Tuning an antibody against Tritrichomonas foetus thioredoxin

The surface this antibody covers on Tritrichomonas foetus thioredoxin centers on a helix with arginines at one end and small, mostly nonpolar residues farther along. The target's N-terminus and neighboring loops and strands complete the site.

Target sequence: MNLDNFIDFNENKEKITEKIKSTNGLVVVDFMSPTCSDCRRLAAGLPSVVKAHPDVLFLAVDVSKVETARDDWDIQHIPDVRFYKGSAEHIATIVEGLANQVEEKIRELK

Starting antibody variable domains: VH: EVQLQQSGAEIVRSGASVKLSCAASGFDLDLYLMHWVKQRPEQGLEWIGWISSMFRLKAYAPKFQGKATMTADTSSNTAYLQLSRLTSEDTAVYFCNGFRADLSGEEIDYWGQGTTLTVSS VL: DVLMTQTPLSLPVSLGDQASISCRSSQSLQSPFGITHLEWYLQKPGQSPKLLIYKASNRYSGVPDRFSGSGSGTDFTLKISRVEAEDLGVYYCFQDFGAPLTFGGGTKLEIK

In silico complex, binder last:
């Protein structure tokens, strides 16, 4: 399976923001960790969402690998899923949600 | 029909390694989180870890770090569990499990039939 | 680790009886947003476990309505309103709130 619209993007806030601004269309950023149970449950449904929306860019940011992420992004709980469209300011967030909620938000924002 | 077909029983010498397989048919492995579970008669069920081939992510229970290695091959639609430096404590039945949620949020849960591993001296 | 304690260890019943199985966790399984990360499985002899209940009270697809789950926090119960022969086997509770994920010790439902 080829996932051209899904990227592991374990970069600092400056680089993540640059990626968001340079992308035409909706960008979904998932701040997560593989050892987090809520993150695992979200990951159980995200493959279907990624495949259903090839025109949306999904970035995965592992907060255990990007040590500054929690402070830089004011992350209190993970998974923290943020929605962006052409600006550094997110237009929606879903925290500790499931993939069907992410799916619904994508349809709303496209 | 959807199936997880696990490899056949193994008898392996202490100190060796073994690689168990879990082949998916009727569904795309990339859509699922794959879990591995160990069962010994008096120890019940123990979770080993999970792996996602789509997200290239995996996590192990601390007890199995260094003992177990999970991999997945999307071209053959098969997940693998490798166990190293085998001892009698590794004698068990090993199950694979595939778990996902669909776009509506309904959970989908499948289990393989299990593989019996016997570690001989 | 989250310790999961099931009682009883063995539950002998007659067909048609109500059965009740308890599971206690060493810490709360409820998220701050109200989701309880507790599952129930049935394993029949020689078979793999099968999911019965997820999120403490939701029946998995195809599970008969004689099965019900309840509880929150640390105390959970699985009830079978009228035991049938296909219900016999070992029942496990399972938590996926804290890593590592852990199972209870099991409760064997068997005929008197």
């Amino acid at each position: 399976m080829n996932l051209d619209n899904f990227i592991d993007f374990n970069e600092n806030k400056e680089k993540i923001t640059e990626k968001i601004k340079s992308t035409n269309g909706l960008v979904v950023v998932d701040f997560m960790s593989p050892t987090c149970s809520d993150c695992r449950r979200l990951a159980a449904g995200l493959p279907s969402v990624v495949k259903a929306h090839p025109d949306v860019l999904f970035l995965a940011v592992d907060v255990s690998k990007v040590e500054t992420a929690r402070d830089d992004w004011d992350i209190q709980h993970i998974p923290d899923v943020r929605f962006y469209k052409g600006s550094a300011e997110h237009i929606a967030t879903i925290v500790e949600g499931l993939a069907n909620q992410v799916e619904e938000k994508i349809r709303e924002l496209k | 029909e959807v199936q997880l077909q696990q490899s056949g029983a193994e008898i392996v010498r202490s100190g060796a390694s073994v690689k168990l397989s879990c082949a998916a048919s009727g569904f795309d492995l990339d859509l699922y989180l794959m879990h591995w579970v160990k069962q010994r008669p008096e120890q019940g069920l123990e979770w080993i870890g999970w792996i996602s081939s789509m997200f290239r992510l995996k996590a192990y229970a601390p007890k199995f770090q260094g003992k177990a290695t999970m991999t997945a091959d999307t071209s053959s639609n098969t997940a693998y569990l490798q166990l190293s430096r085998l001892t009698s404590e590794d004698t068990a039945v090993y199950f694979c499990n595939g778990f996902r949620a669909d776009l509506s949020g309904e959970e989908i849960d499948y289990w393989g039939q299990g593989t019996t591993l016997t570690v001989s001296s | 680790d989250v310790l999961m304690t099931q009682t009883p260890l063995s539950l002998p019943v007659s067909l048609g009886d109500q059965a009740s199985i308890s599971c206690r966790s060493s810490q709360s399984l409820q998220s701050p947003f109200g989701i309880t990360h507790l599952e129930w499985y049935l394993q029949k002899p020689g078979q793999s476990p099968k999911l019965l209940i997820y999120k403490a009270s939701n029946r998995y697809s195809g599970v008969p309505d004689r099965f019900s789950g309840s509880g929150s926090g640390t105390d959970f119960t699985l009830k079978i309103s009228r035991v049938e022969a296909e219900d016999l086997g070992v029942y496990y509770c399972f938590q996926d709130f804290g890593a590592p994920l852990t199972f209870g010790g099991g409760t064997k439902l068997e005929i008197k």

Structures and outcomes here are all computed, so read every binding effect as a prediction. Numbering runs sequentially along each chain, not by an antibody scheme. Antibody residues are marked heavy or light, and unmarked residues belong to the target. Each candidate is built on the current lead, initially the starting antibody, and compared with it.

Where does heavy F55S + light P32R stand against the current lead? Prediction: ahead, so both mutations carry forward. Light R32 in CDR-L1 forms a salt bridge with E96, where proline made no lasting contact. In CDR-H2, serine keeps the phenylalanine's contact with F6 but gives up A43, L46 and P47, while heavy A59 gains P34 and T35. The new charge pair may outweigh the lost packing, though neither mutation is tested alone.

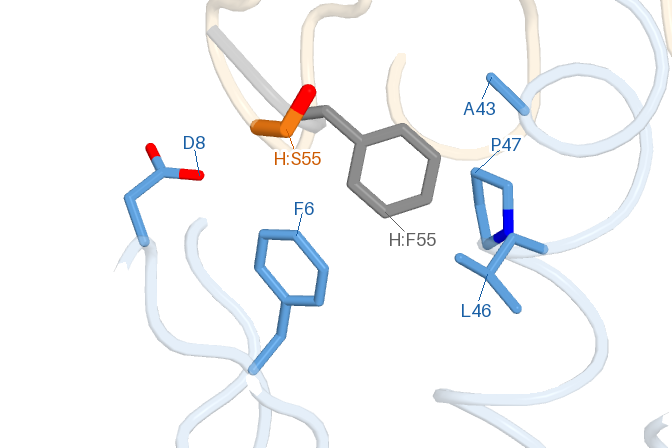
Heavy F55S near F6, A43, L46 and P47, with the old side chain gray, the new one orange and target residues blue. Each close-up shows one of several predicted models, with close polar atoms joined by dashes; the text follows the consensus of the predictions, so the two can differ.

Does heavy L103T + light L101E strengthen, weaken or preserve binding? Prediction: it weakens it greatly, and the lead stays. Heavy L103 in CDR-H3 rests against S48 and V49, and light L101 in CDR-L3 against R40. The variant cannot be placed reliably on the target, so any explanation is tentative, but both mutations put polar groups where leucine supplied nonpolar contact.

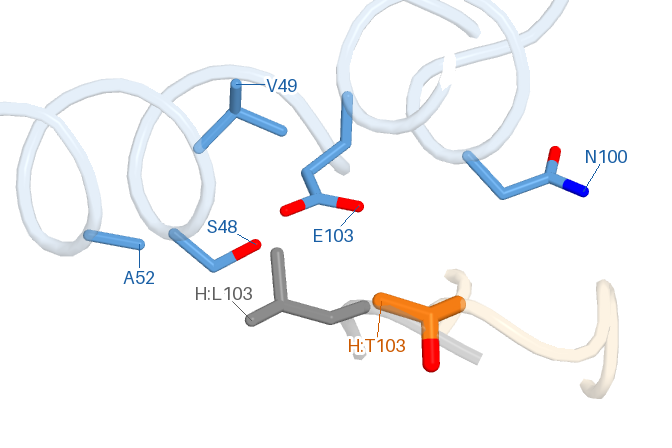
Heavy L103T near S48, V49, A52 and E103.

Does heavy M54F compromise binding? Prediction: no, it strengthens it, and this becomes the lead. The CDR-H2 methionine touches L3, F6, P47 and V50, and phenylalanine keeps all but L3. A rigid ring plausibly suits this hydrophobic patch better than a flexible chain. Elsewhere, heavy R56 gains a salt bridge with D8 and light F97 a backbone hydrogen bond to R41, while heavy A59 loses P34.

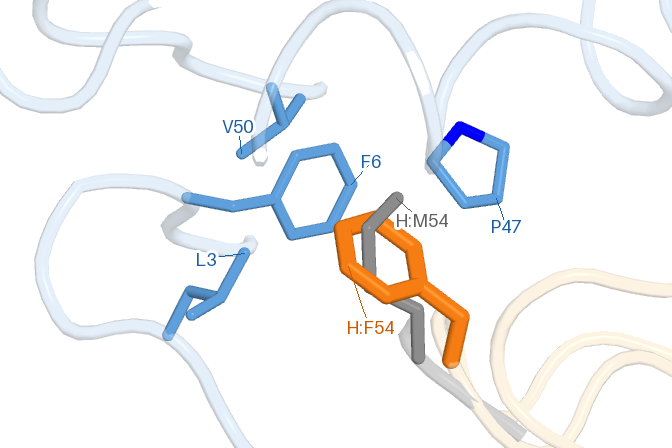
Heavy M54F near L3, F6, P47 and V50.

Can you order heavy L57F + heavy K58R + light I35V without losing binding? Prediction: yes, it should hold steady, though the lead is unchanged. Heavy F57 in CDR-H2 adds D8 and A60 to leucine's contacts with M32 and P34. Heavy 58 only grazes P34 either way, and light 35 loses a faint touch on L98. Heavy H35 gains a hydrogen bond to R40, but light D96 and light A99 lose backbone bonds to R40 and S37, so the changes may cancel.

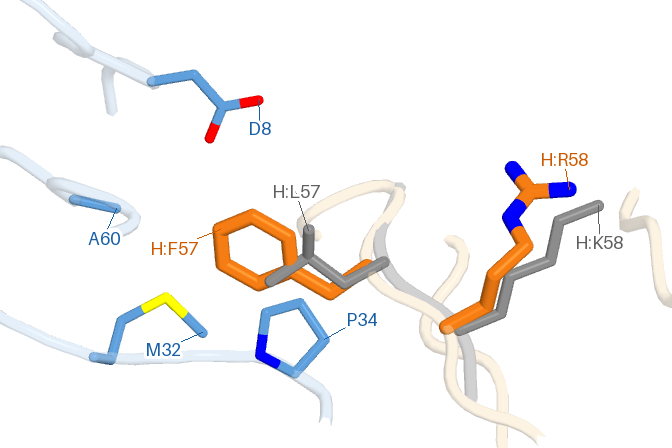
Heavy L57F + heavy K58R near D8, M32, P34 and A60.

How does heavy D28Y + heavy R100H compare with the lead? Prediction: it falls behind and is dropped. In CDR-H1, heavy D28 only brushes M1, and tyrosine finds no stable partner. In CDR-H3, histidine trades the longer arginine's hydrogen bond to S48 for one to the A44 backbone. Light F97 also loses its bond to R41. These lost bonds are plausible causes.

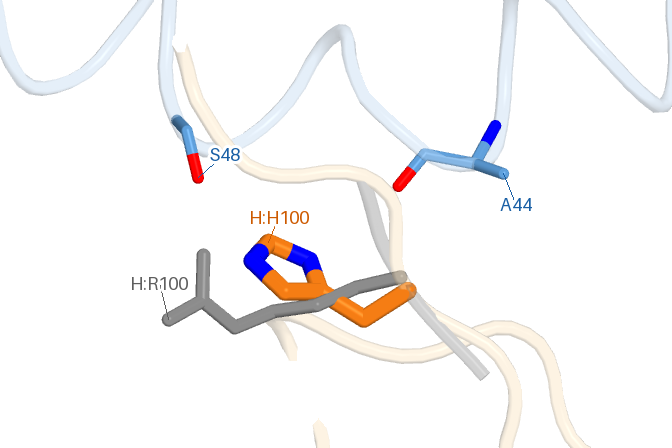
Heavy R100H near A44 and S48.

What is the best estimate of how light G98S affects binding? Prediction: it preserves it, and the lead stays. Glycine and serine both skim S37 from CDR-L3, so the added hydroxyl appears to contribute little. Heavy L31 and heavy F54 pick up M1 without an evident benefit.

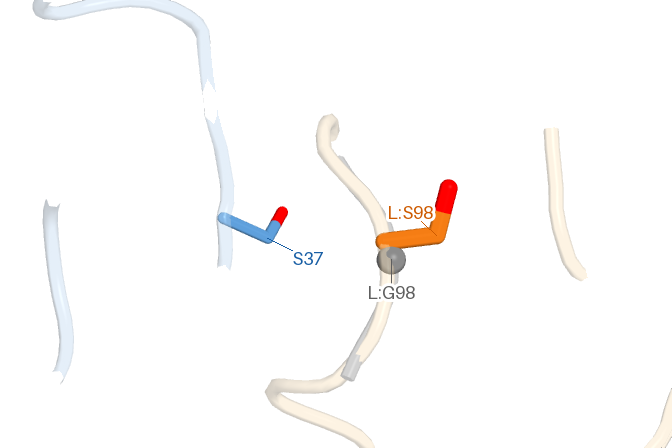
Light G98S near S37.

Is binding compromised by heavy R100I + heavy A101V? Prediction: yes, severely, so neither is kept. Isoleucine cannot make arginine's hydrogen bond to S48 and only grazes A44. Valine keeps alanine's backbone bond to A44 and adds packing there, but heavy L31 loses P47, heavy L33 loses A43 and light F97 loses its R41 bond. Adjacent branched side chains may disturb how the antibody sits on the helix.

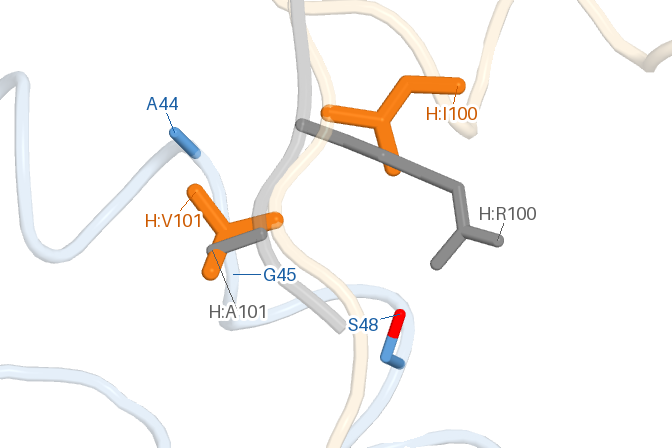
Heavy R100I + heavy A101V near A44, G45 and S48.

Could you order heavy D30Y + light F97L and keep binding? Prediction: no, it likely drops, and the lead stays. In CDR-H1, tyrosine replaces aspartate's hydrogen bond to the M1 backbone with one to the L3 backbone and lies along M1, N2 and L3. In CDR-L3, leucine loses the backbone bonds that light F97 makes to S37 and R41. The ring may help hold that loop in position.

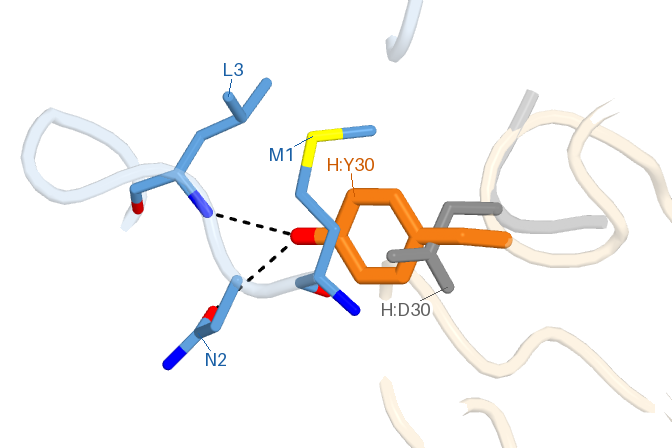
Heavy D30Y near M1, N2 and L3.

Where does heavy L33Y + heavy A59G land relative to the lead? Prediction: far behind, so it is discarded. Heavy L33 in CDR-H1 fits against R40, A43 and A44, and heavy A59 in CDR-H2 touches T35. No dependable binding arrangement emerges. Tyrosine's hydroxyl may be hard to bury against the helix, or glycine may loosen its loop.

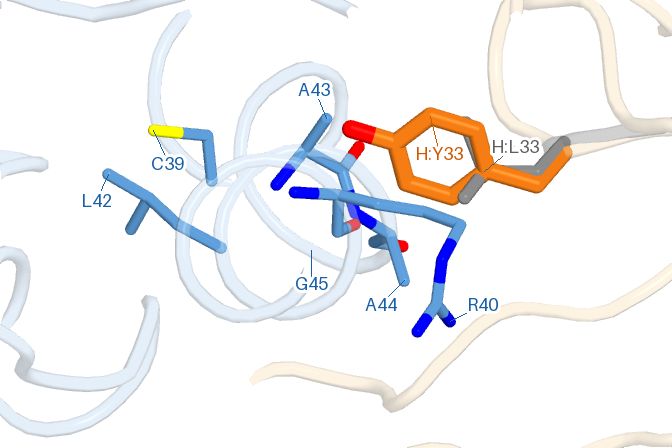
Heavy L33Y laid onto the earlier design's pose, near R40, A43 and A44.

Does heavy L31F + light H37Y strengthen binding, weaken it or leave it alone? Prediction: it strengthens it, and both join the lead. Heavy L31 in CDR-H1 contacts P47, whereas phenylalanine also reaches M1, S48 and K51. Light Y37 in CDR-L1 still lies against R41 but lacks histidine's hydrogen bond. Heavy F54 gains M1, and light R32 bonds to the V95 backbone. Broader aromatic coverage may explain the gain, though the credit cannot be divided.

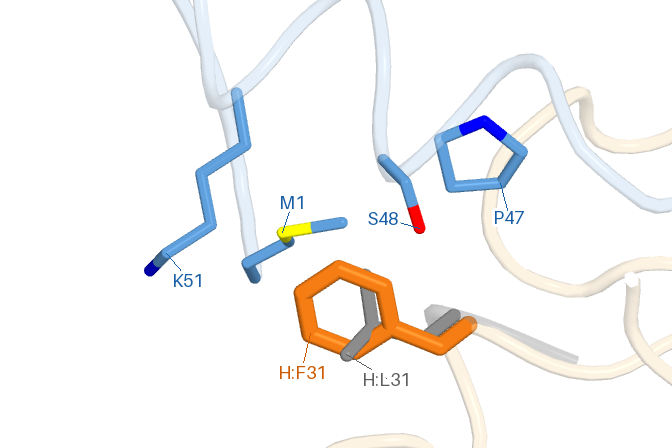
Heavy L31F near M1, P47, S48 and K51.

Does heavy F54D compromise binding? Prediction: yes, badly, and phenylalanine stays. The ring sits among M1, F6, P47 and V50, while the aspartate variant has no trustworthy placement. A short, charged side chain probably forfeits that packing and finds little to compensate for shedding its water.

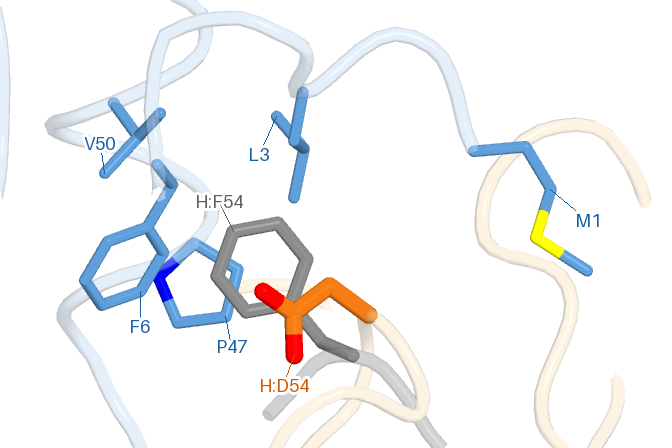
Heavy F54D near M1, L3, F6, P47 and V50.

Can you order light S31A without sacrificing binding? Prediction: yes, it should hold level, leaving the lead as it is. This CDR-L1 serine has no persistent target contact, and alanine only brushes D38 and R41. The hydroxyl seems dispensable.

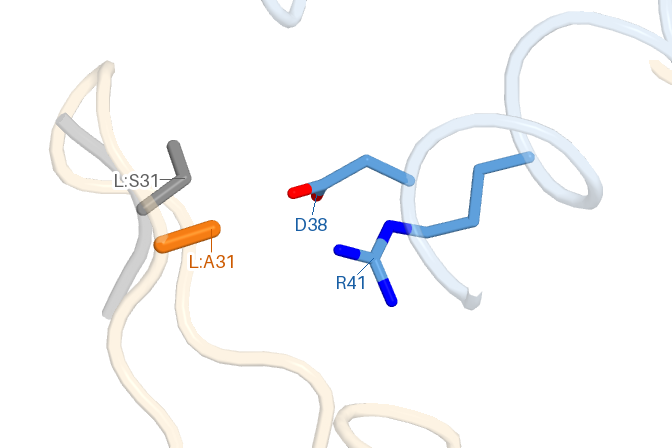
Light S31A near D38 and R41.

Where does heavy W50Y + heavy S55L + light I35L stand against the lead? Prediction: ahead, and all three carry forward. Heavy S55 only skims F6 and D8, while leucine fills the space against F6, A43, L46 and P47, as the original phenylalanine did. Also in CDR-H2, heavy Y50 keeps tryptophan's R40 contact and swaps packing against P34 for a hydrogen bond to its backbone. Light 35 still only grazes L98, and heavy F54 gains L3. The refilled patch and new bond are the likeliest contributors.

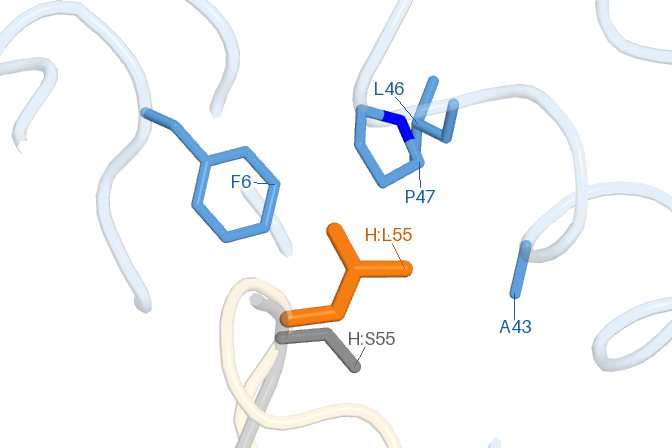
Heavy S55L near F6, A43, L46 and P47.

Does heavy L33F + light F33S + light L101F strengthen, weaken or preserve binding? Prediction: it preserves it, so the lead stays. Heavy F33 keeps A43 and A44 but loses R40. Light S33 in CDR-L1 retains E96 and adds a hydrogen bond to D38, and light F101 meets R40 as leucine does. Heavy E107 gains a salt bridge with R41, but heavy Y50 loses its P34 bond and heavy L55 loses L46 and P47. These appear to balance, and a ring at heavy 33 is tolerated in this combination.

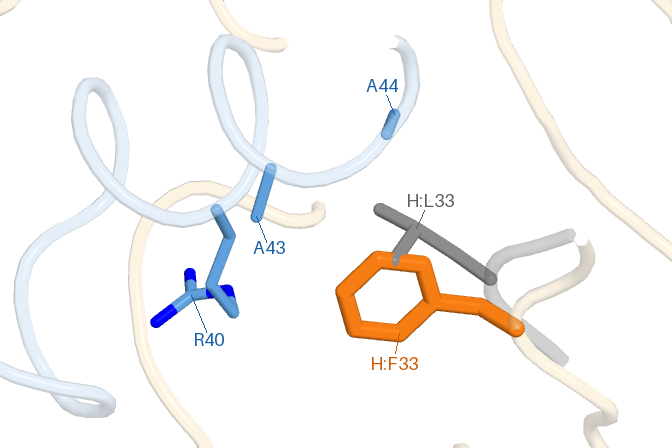
Heavy L33F near R40, A43 and A44.

Is binding compromised by heavy R100S + heavy L103V + light F97L? Prediction: yes, and the set is dropped. Heavy S100 bonds to the A44 backbone in place of S48. Heavy L103 spans S48, V49, A52 and E103, while the shorter valine only skims N100 and E103. Light L97 keeps the backbone bond to S37 but loses the one to R41. Any of these losses could contribute.

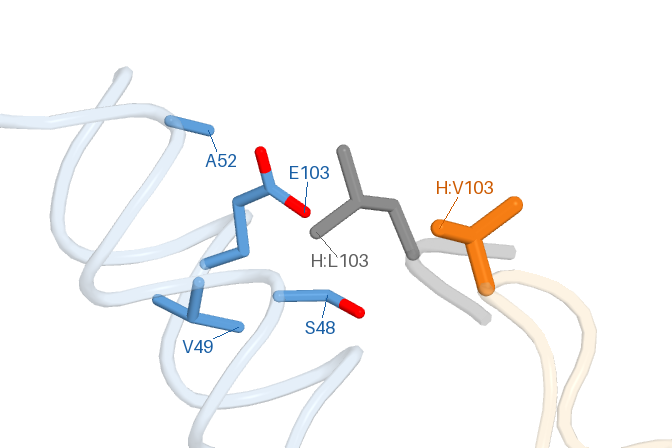
Heavy L103V near S48, V49, A52 and E103.

The best design overall carries heavy L31F + W50Y + M54F + F55L and light P32R + I35L + H37Y. It is predicted to bind far better than the start, with a confidently modeled interface.

Final sequences: VH: EVQLQQSGAEIVRSGASVKLSCAASGFDLDFYLMHWVKQRPEQGLEWIGYISSFLRLKAYAPKFQGKATMTADTSSNTAYLQLSRLTSEDTAVYFCNGFRADLSGEEIDYWGQGTTLTVSS VL: DVLMTQTPLSLPVSLGDQASISCRSSQSLQSRFGLTYLEWYLQKPGQSPKLLIYKASNRYSGVPDRFSGSGSGTDFTLKISRVEAEDLGVYYCFQDFGAPLTFGGGTKLEIK

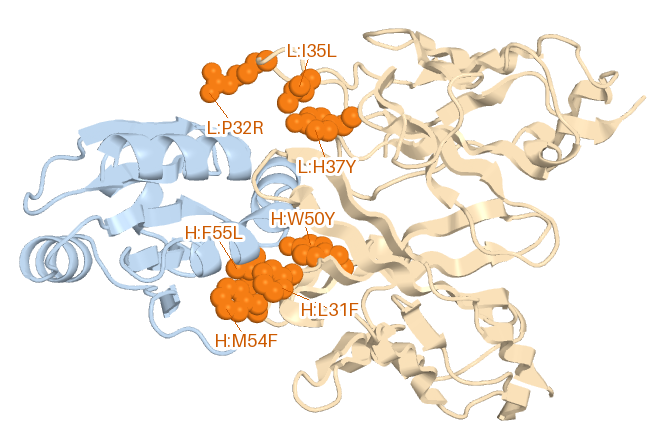
The whole final complex, with the target pale blue, the antibody pale orange and side chains that differ from the start as orange spheres.

The predictions favor hydrophobic coverage of the target's N-terminus and adjoining helix: phenylalanine at heavy 54 against F6, P47 and V50, leucine beside it at heavy 55, and phenylalanine at heavy 31 over P47. Heavy 54 has the clearest evidence, since it is mutated on its own. Nonpolar side chains at heavy 33, heavy 103 and light 101 cover more of the helix.

Around that core, the favored design pairs light R32 with E96, heavy R56 with D8 and light D96 with R40. Heavy R100 hydrogen-bonds to S48, heavy Y50 to the P34 backbone, and the light F97 backbone to S37 and R41. Light 31 and light 98 tolerate the small swaps tried.

Above all, the predictions argue against aspartate at heavy 54. Replacing heavy R100 or light F97, shortening heavy L103, or using tyrosine at heavy 33 or glutamate at light 101 also looks risky, although each is tested only alongside other mutations.